A lone tryptophan sits near the end of our target's chain, at the edge of a site lined with isoleucines, leucines and methionines. The target is subunit F of an archaeal V-type H+-transporting ATPase.

Here is its sequence: MMKICVLGREEFCTGFRLAGITKVQEVQDQPDFSILHDPEVGILILDEDVFLELPEYRRFELENMVMPTIVVLSTRDSQENLRKMIIQSIGVDLWEKN

And here is our starting design, a helical minibinder of 87 residues: SRLSPEILAALLENLQIAFDELVDRGGIRKAAIAAKIMFFVADMPPEEAEREAREIMELAGFSEEEQEIVLRALRRYLEERERIENQ

Here is the predicted structure of the unmutated complex.
């Protein structure tokens, strides 16, 4: 069974802890991505605020990962980065044209 | 808008079920797409959530069986969300 892991700022992490997730890393400065090597982690939920501060090469790497599955989430109303990741996962531009 | 912790817990539980079942039947790529779909539609009205999920899965080449795995999990989540919101 695959585990869900969360990487984010304090408020983001608090929400997931209250929802029952135990594998949570609160990021103050630089995230520790060693959890990407844990074979039990199937899904990494990543705070958009942390994601956007990453170097471009790291953002690219995360956007193209399949395992673990990286889900970038915003605490705001828009899930713009998640939409982008879905489009990339499909591998075609047809979603935007339809 | 932010999901309450109780609603978020319902989402994560049902997402986990769909993810695990799809890894077995449709492979890790489709499981990854399913997880992203469920987060993406999580705060949408029920009819919109199902419509958007179906559209994405059609574009991604999900079979009817694979779509039903995701849609069952999504419907369970939406029902739980409605119950929580009406408390």
């Amino acid at each position: 069974m695959m585990k869900i892991c969360v990487l984010g700022r304090e408020e983001f992490c608090t929400g997931f802890r209250l929802a029952g997730i135990t594998k949570v890393q609160e990021v103050q400065d630089q995230p520790d991505f060693s959890i990407l090597h844990d074979p039990e982690v199937g899904i990494l939920i990543l705070d958009e605020d942390v994601f956007l501060e990453l170097p471009e090469y790291r953002r690219f790497e995360l956007e193209n990962m399949v395992m673990p599955t990286i889900v970038v989430l915003s605490t705001r109303d828009s899930q713009e980065n998640l939409r982008k990741m879905i489009i990339q996962s499909i591998g075609v531009d047809l979603w935007e044209k339809n | 808008s932010r999901l309450s912790p109780e609603i978020l817990a319902a989402l994560l539980e049902n997402l986990q079920i769909a993810f695990d079942e799809l890894v077995d039947r449709g492979g890790i790529r489709k499981a990854a797409i399913a997880a992203k779909i469920m987060f993406f539609v999580a705060d949408m009205p029920p009819e919109e959530a199902e419509r958007e999920a179906r559209e994405i899965m059609e574009l991604a080449g999900f079979s009817e069986e694979e779509q039903e795995i995701v849609l069952r999990a999504l419907r369970r989540y939406l029902e739980e969300r409605e119950r929580i919101e009406n408390q």

Every structure and effect here comes from a computer's prediction of the interface, with nothing measured. Each mutant is made from the best design so far, the working design, and compared with it. Mutations are always on the binder, and I'll say when a residue belongs to the target.

We begin in helix 2 with K36R. The lysine lies along target L82, M85 and I86 and hydrogen-bonds to target S89. With arginine there, predicted affinity roughly matches the working design's. Arginine keeps those hydrophobic neighbours and bonds instead to the backbone of target I70, so one long, charged side chain seems to stand in for another. We keep lysine.

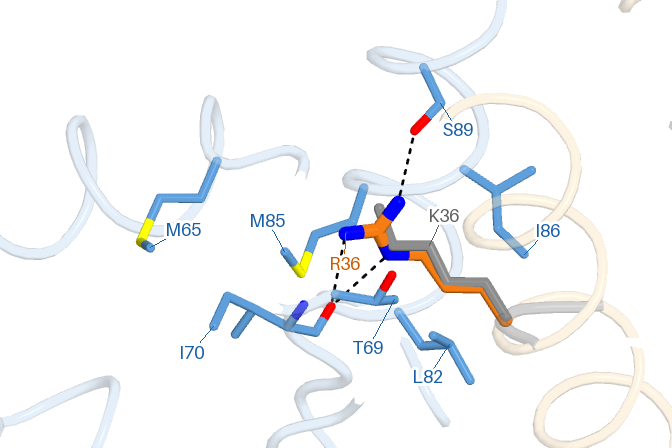
K36R among target I70, L82, M85, I86 and S89, with the old side chain gray, the new one orange and target residues blue. Here and below, any dashes link polar atoms that lie close in one sampled model; the text counts only contacts that most of the models share.

In helix 1, take Q16F. The glutamine touches target M1 and hydrogen-bonds to the backbone of target M2. The computed verdict is detrimental. Phenylalanine reaches target M2 and I4 but gives up that bond, and binder R29 and I56 lose contacts across the site. Perhaps the rigid ring is too bulky to let the binder settle.

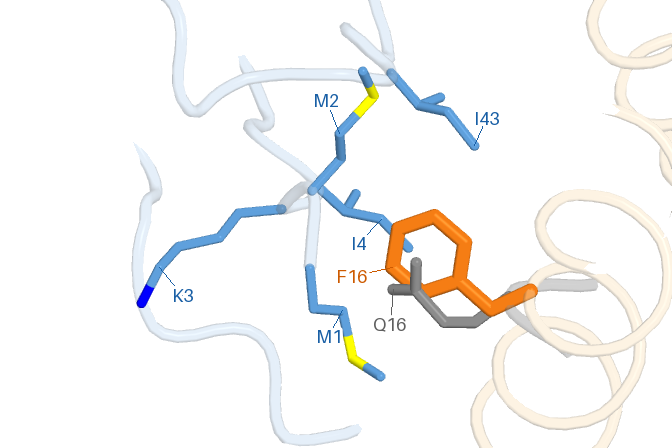
Q16F beside target M1, M2 and I4.

Now F39V shrinks a helix 2 ring that rests on target strand residues I45, V71 and L73. This mutant shows essentially unchanged binding in the prediction. Valine holds on to target V71 and picks up target L82, which suggests a smaller hydrophobic group can serve here. The working design stays as it is.

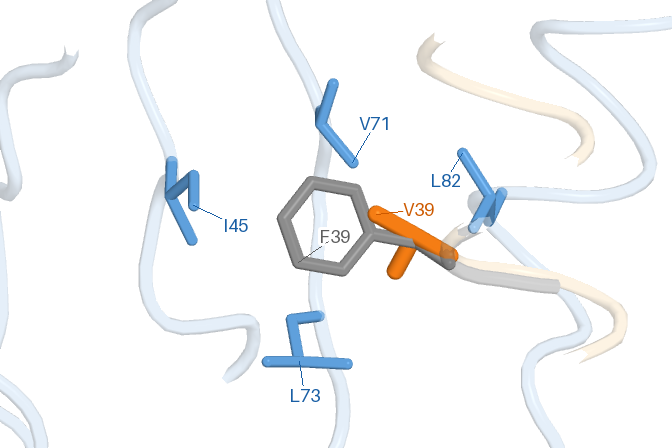
F39V with target I45, V71, L73 and L82.

Suppose we combine A9L, where a helix 1 alanine meets target A19, with F39H, at that same ring on target I45, V71 and L73. In the model, the pair appears to compromise binding severely. The binder cannot be placed with confidence, so we have no new contacts to read. Leucine may crowd a close approach, or polar histidine may suit the greasy strands poorly; we can't separate the two.

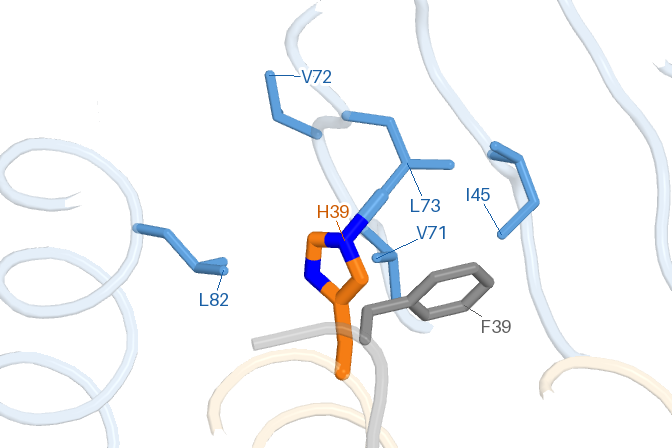
F39H near target I45, V71, L73 and L82.

Next, K36W joins F39V, replacing the lysine that bonds to target S89 and the ring on the target's strands. Predicted affinity falls below the working design's. Tryptophan touches target T69, V71, L82, M85 and I86 and bonds to the backbone of target I70, while valine sits as before. Since F39V alone is neutral, suspicion falls on tryptophan's bulk or lost charge, alone or combined with valine.

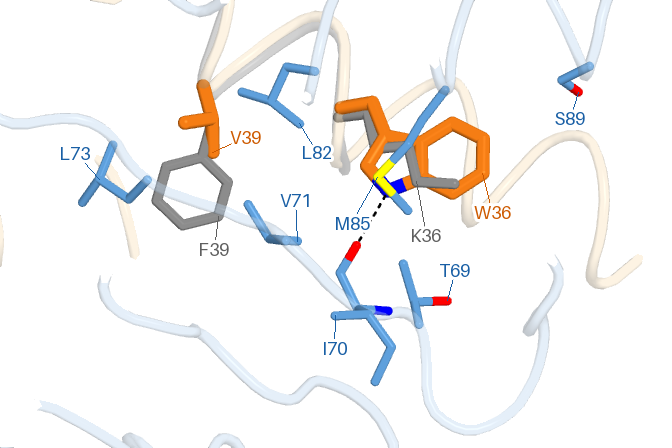
K36W and F39V amid target T69, I70, V71, L82 and M85.

Back in helix 1, F19H changes a ring lying against target M2 and I43. The predicted verdict is beneficial, and this becomes the working design. Histidine sits against target G42 and I43 and hydrogen-bonds to target T69, while binder Q16 and D20 gain contacts nearby. In this setting, a ring with a polar edge may seat the helix better.

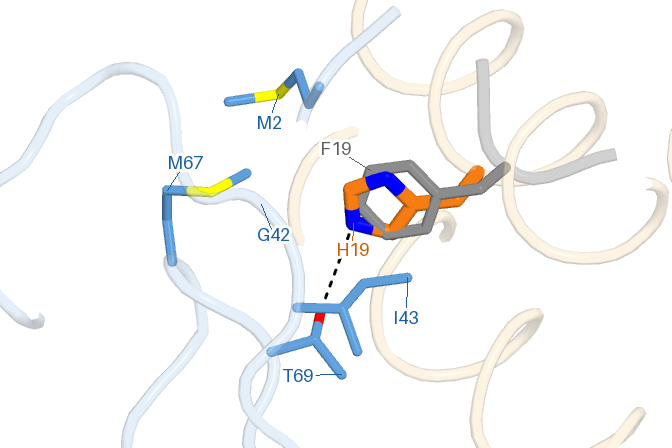
F19H with target M2, G42, I43 and T69.

Consider L8I with I28D. Binder L8, in helix 1, touches target F16 and A19, and I28, in helix 2, touches the target loop at V66 and M67. The mutant shows about the same modelled binding. Isoleucine keeps both partners, while aspartate keeps only target M67. Position 28 apparently doesn't need a large hydrophobic group. Neither mutation is kept.

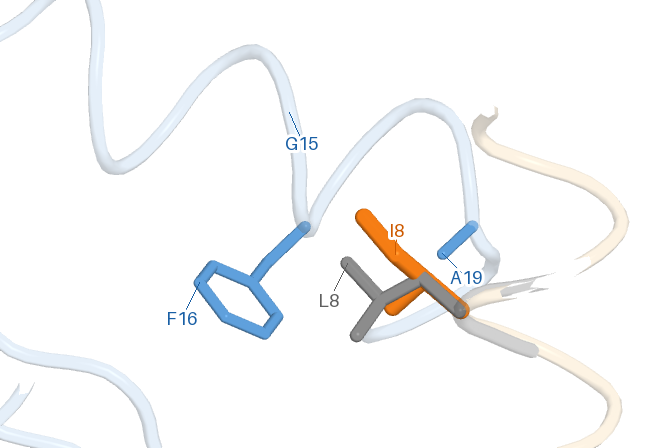
L8I against target G15, F16 and A19.

Now pair Q16L with I28P. The glutamine touches target M1 and I4 and bonds to the backbone of target M2; the isoleucine rests on target V66 and M67. In the prediction, the pair appears to boost binding, and we carry both forward. Leucine lies against target M1, M2 and I4, and proline keeps both loop contacts. Leucine plausibly suits that oily patch, and proline may steady the beginning of helix 2, but neither is tested alone.

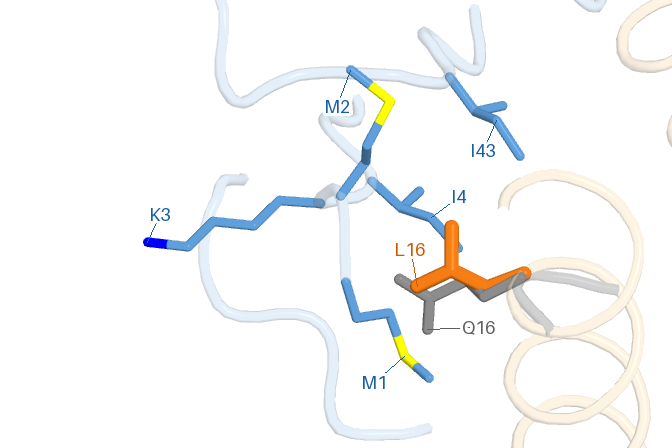
Q16L beside target M1, M2, I4 and I43.

L8R puts a charge where leucine meets target F16 and A19. Expected affinity is about level with the working design's. Arginine keeps both contacts, probably through its hydrocarbon stem, and bonds to the backbone of target G15. That bond may only repay the cost of shedding water. Leucine stays.

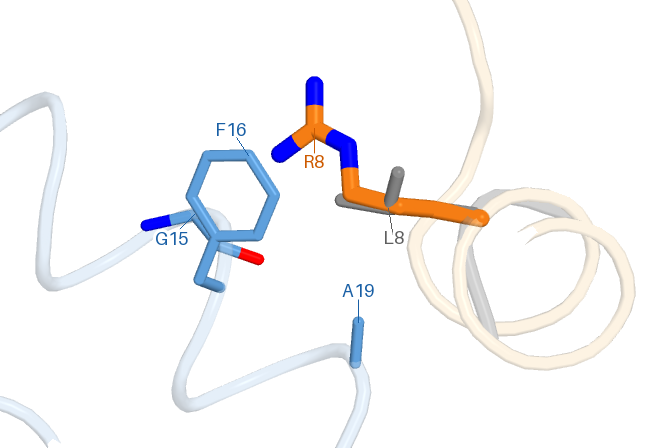
L8R with target G15, F16 and A19.

Then come S1L and R29S. The terminal serine only grazes target T75 and R76, while the helix 2 arginine touches target I90 and bonds to the backbone of target S89 and I90. The computed verdict is inconsequential, and we keep neither. L1 bonds through its backbone to target S74 and S78, and S29 merely brushes target V66. Either the arginine's bonds matter little, or gains and losses cancel.

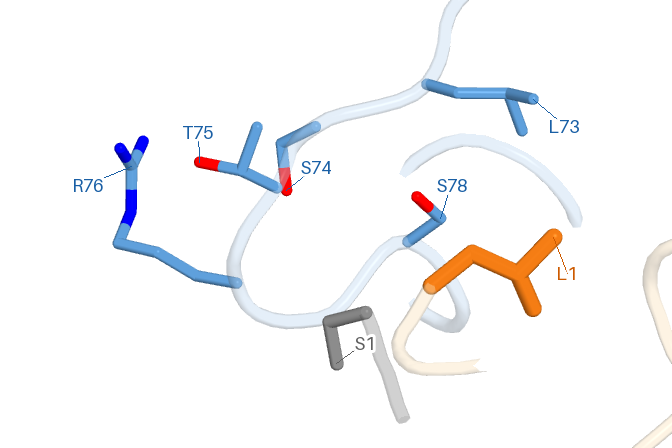
S1L near target S74, T75, R76 and S78.

What about reversing a mutation, with H19F? The histidine touches target G42 and I43 and bonds to target T69. The mutant shows practically unchanged predicted binding. Phenylalanine loses the bond but touches target M2, G42, I43 and M67. So histidine's earlier advantage seems to depend on its surroundings, which now include binder L16 and P28. We stay with histidine.

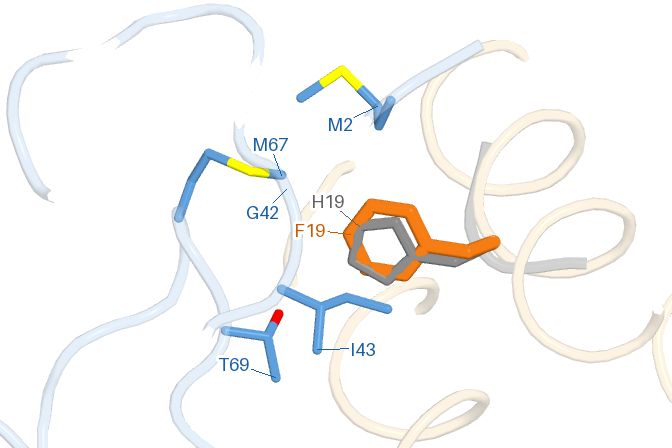
H19F among target M2, G42, I43, M67 and T69.

Let's take F39Y with E55K. The ring currently touches target I45, V71, L73 and L82, and the glutamate, in helix 3, has no steady partner. By the model's account, the pair appears to strengthen binding, and both enter the working design. Tyrosine rests on target L73 and L82, lysine reaches target L94, and binder R2 gains target L82, although R29 loses its bonds to the target backbone. The benefit could come from the repositioned ring, the added helix 3 contact, or both.

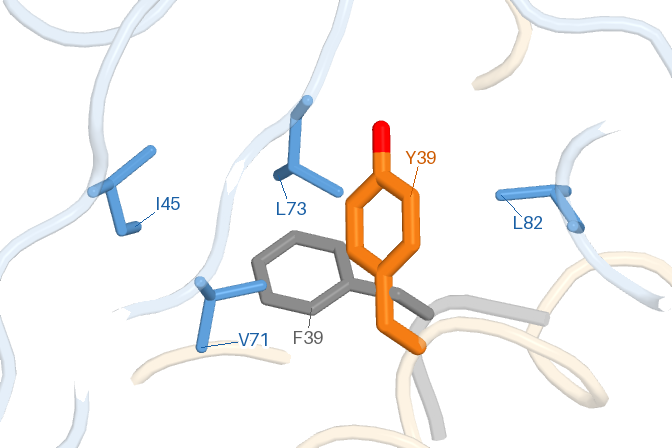
F39Y with target I45, V71, L73 and L82.

Now I17V and F40Y. The helix 1 isoleucine hardly reaches target M1, whereas the helix 2 ring nestles among target Q79, L82, R83, I86 and that lone tryptophan, W95. Predicted affinity stays close to the working design's. Valine remains peripheral, and tyrosine keeps every neighbour while adding a hydrogen bond to target R83. The ring itself probably does the work. Neither is adopted.

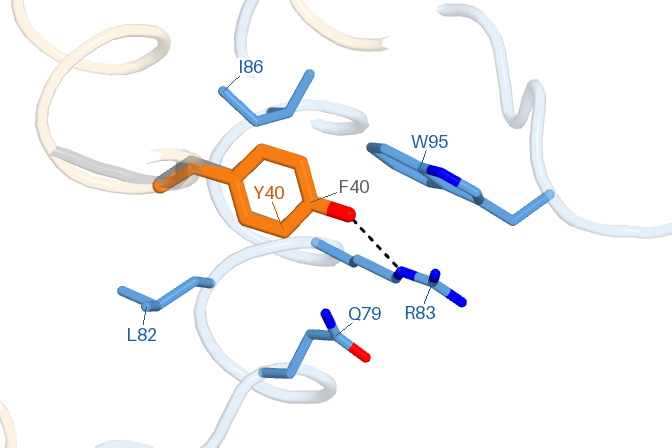
F40Y among target Q79, L82, R83, I86 and W95.

P5F and L59W enlarge a helix 1 proline on target L18 and a helix 3 leucine on target L94. The modelled verdict is detrimental. Tryptophan still touches target L94, but phenylalanine moves to target F12, G15 and F16, and binder L8 and A9 both lose target A19. That looks like a displaced helix 1, though either mutation could contribute.

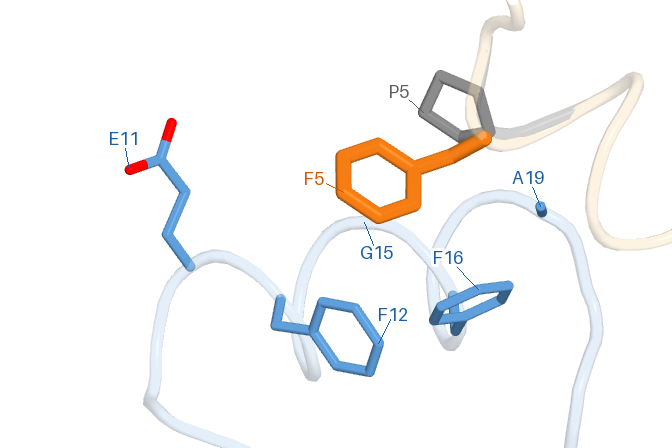
P5F near target F12, G15, F16 and A19, with the old binder laid onto the new pose.

Next we have L16V with K55L. The leucine touches target M1, M2, I4 and I43, and the lysine touches target L94. This mutant shows far poorer predicted binding. Valine retains only target M1 and I4, and L55 finds no steady contact. Both side chains are shorter, so lost reach is a reasonable explanation, but we can't apportion it.

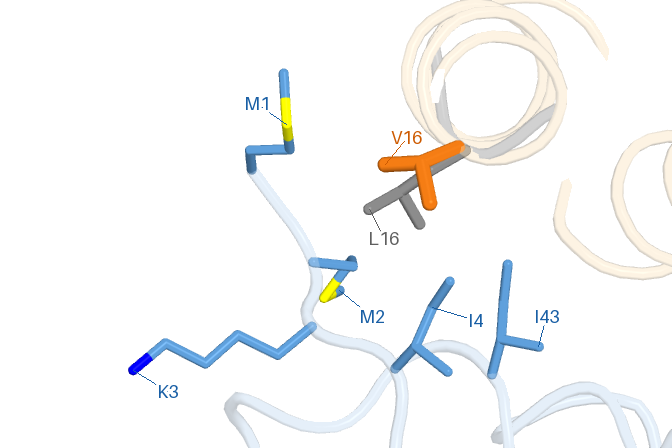
L16V beside target M1, M2, I4 and I43.

In helix 2, try P28I with R29N. The proline touches target V66, and the arginine now only skims target S89 and I90. In the prediction, the pair appears to weaken binding greatly. Isoleucine keeps target V66 and asparagine just brushes it; binder H19 loses its close packing with target T69, while Y39 gains a bond to target D77. These contacts hardly explain so large a drop. A change in how the helix begins is one possibility.

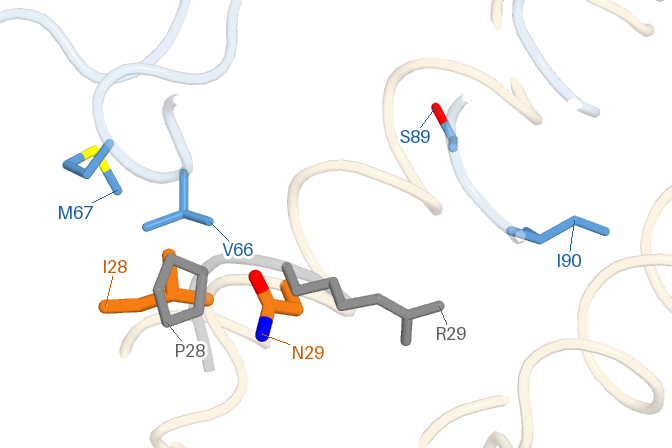
P28I and R29N with target V66, M67, S89 and I90.

Now L12F and I37Q. The helix 1 leucine sits among target I4, F16 and I21, while the helix 2 isoleucine only grazes target I86. Computed affinity drops far below the working design's. Glutamine stays marginal, but phenylalanine lands on a different patch, target I45, V71 and L73, and binder P5 and L8 lose target L18 and A19, respectively. The ring may not fit leucine's niche, though glutamine could also unsettle the binder's fold.

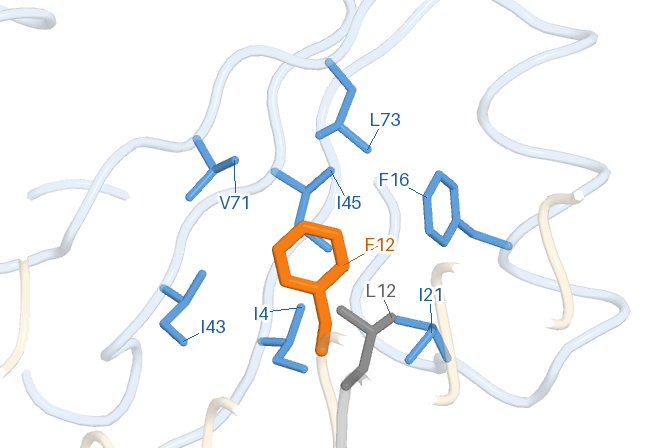
L12F among target I4, F16, I21, I45, V71 and L73.

L15V and D20T both lie in helix 1. The leucine scarcely meets target I43; the aspartate touches target M1 and M2 and bonds to the latter's backbone. The predicted verdict is strongly detrimental. Both new side chains make only glancing contact, that bond disappears, and binder L16 and H19 lose some packing. A weaker hold on the target's N-terminus may be responsible, and both replacements are beta-branched, which helices tend to dislike.

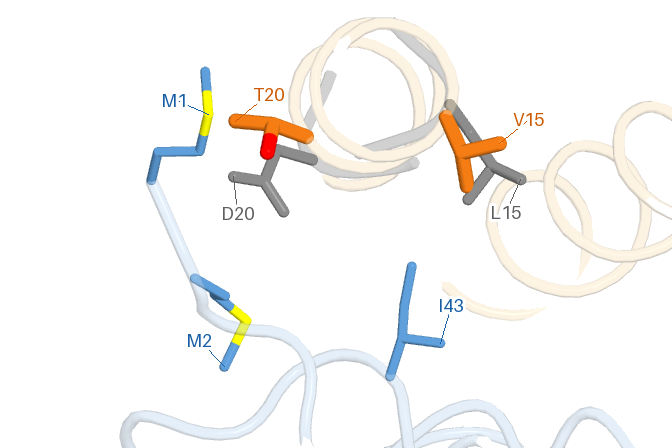
D20T and L15V near target M1, M2 and I43.

Turn to R2N, in the binder's opening loop, where arginine lies against target L82. The mutant shows poorer modelled binding. Asparagine only brushes target T75, and contacts shift elsewhere: binder R29 and I33 regain target S89, while K36 loses target V71 and I56 loses target I90. Arginine's length or charge may help hold the binder in position.

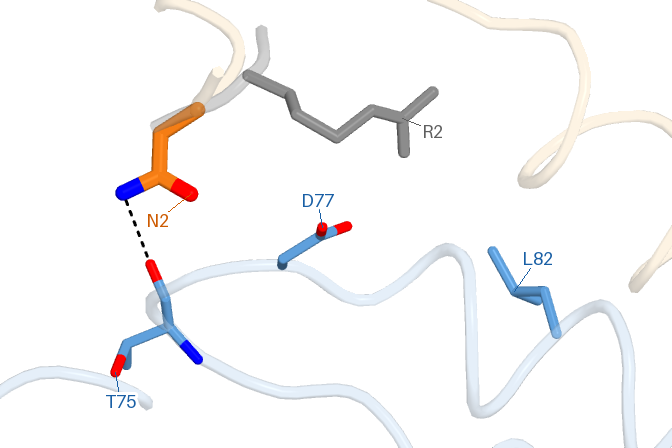
R2N with target T75, D77 and L82.

So the best design overall carries Q16L, F19H, I28P, F39Y and E55K. It is predicted to bind far better than the start, with a confidently modelled interface.

Here is its sequence: SRLSPEILAALLENLLIAHDELVDRGGPRKAAIAAKIMYFVADMPPEEAEREARKIMELAGFSEEEQEIVLRALRRYLEERERIENQ

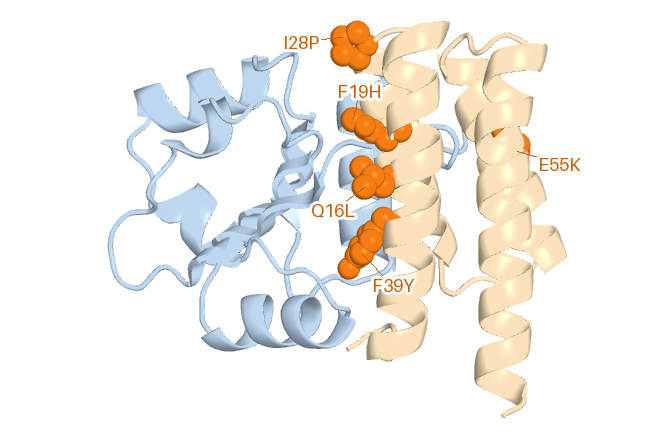
The whole final complex, with the target pale blue, the binder pale orange and side chains that differ from the start as orange spheres.

What does this target want from a binder? The predictions favor a broad hydrophobic face with side chains of well-matched size. On helix 1, that means compact P5 and A9 against target L18 and A19, a side chain with some hydrocarbon length at 8, and leucines at 12 and 16 around target I4. Position 19 takes histidine or, in the later setting, phenylalanine, and D20 supplies a bond to the target's N-terminal backbone.

On helix 2, they favor proline at 28 in company with L16, lysine or arginine at 36, a largely hydrophobic residue at 39, and an aromatic ring at 40 beside target W95. Tyrosine at 39 does best together with K55, which joins binder I56, L59 and A60 in covering target I86, I90 and L94. In the opening loop, they prefer arginine to asparagine at 2.

They argue against phenylalanine at 16 and, with the caution that these come from paired mutations, against extra bulk at 5, 9, 12 or 36, histidine at 39, beta-branched residues at 16 or 20, and isoleucine with asparagine at 28 and 29. An added hydrogen bond at 8 or 40 brings no clear predicted gain, so look first at whether a side chain fits and leaves its neighbours' contacts in place.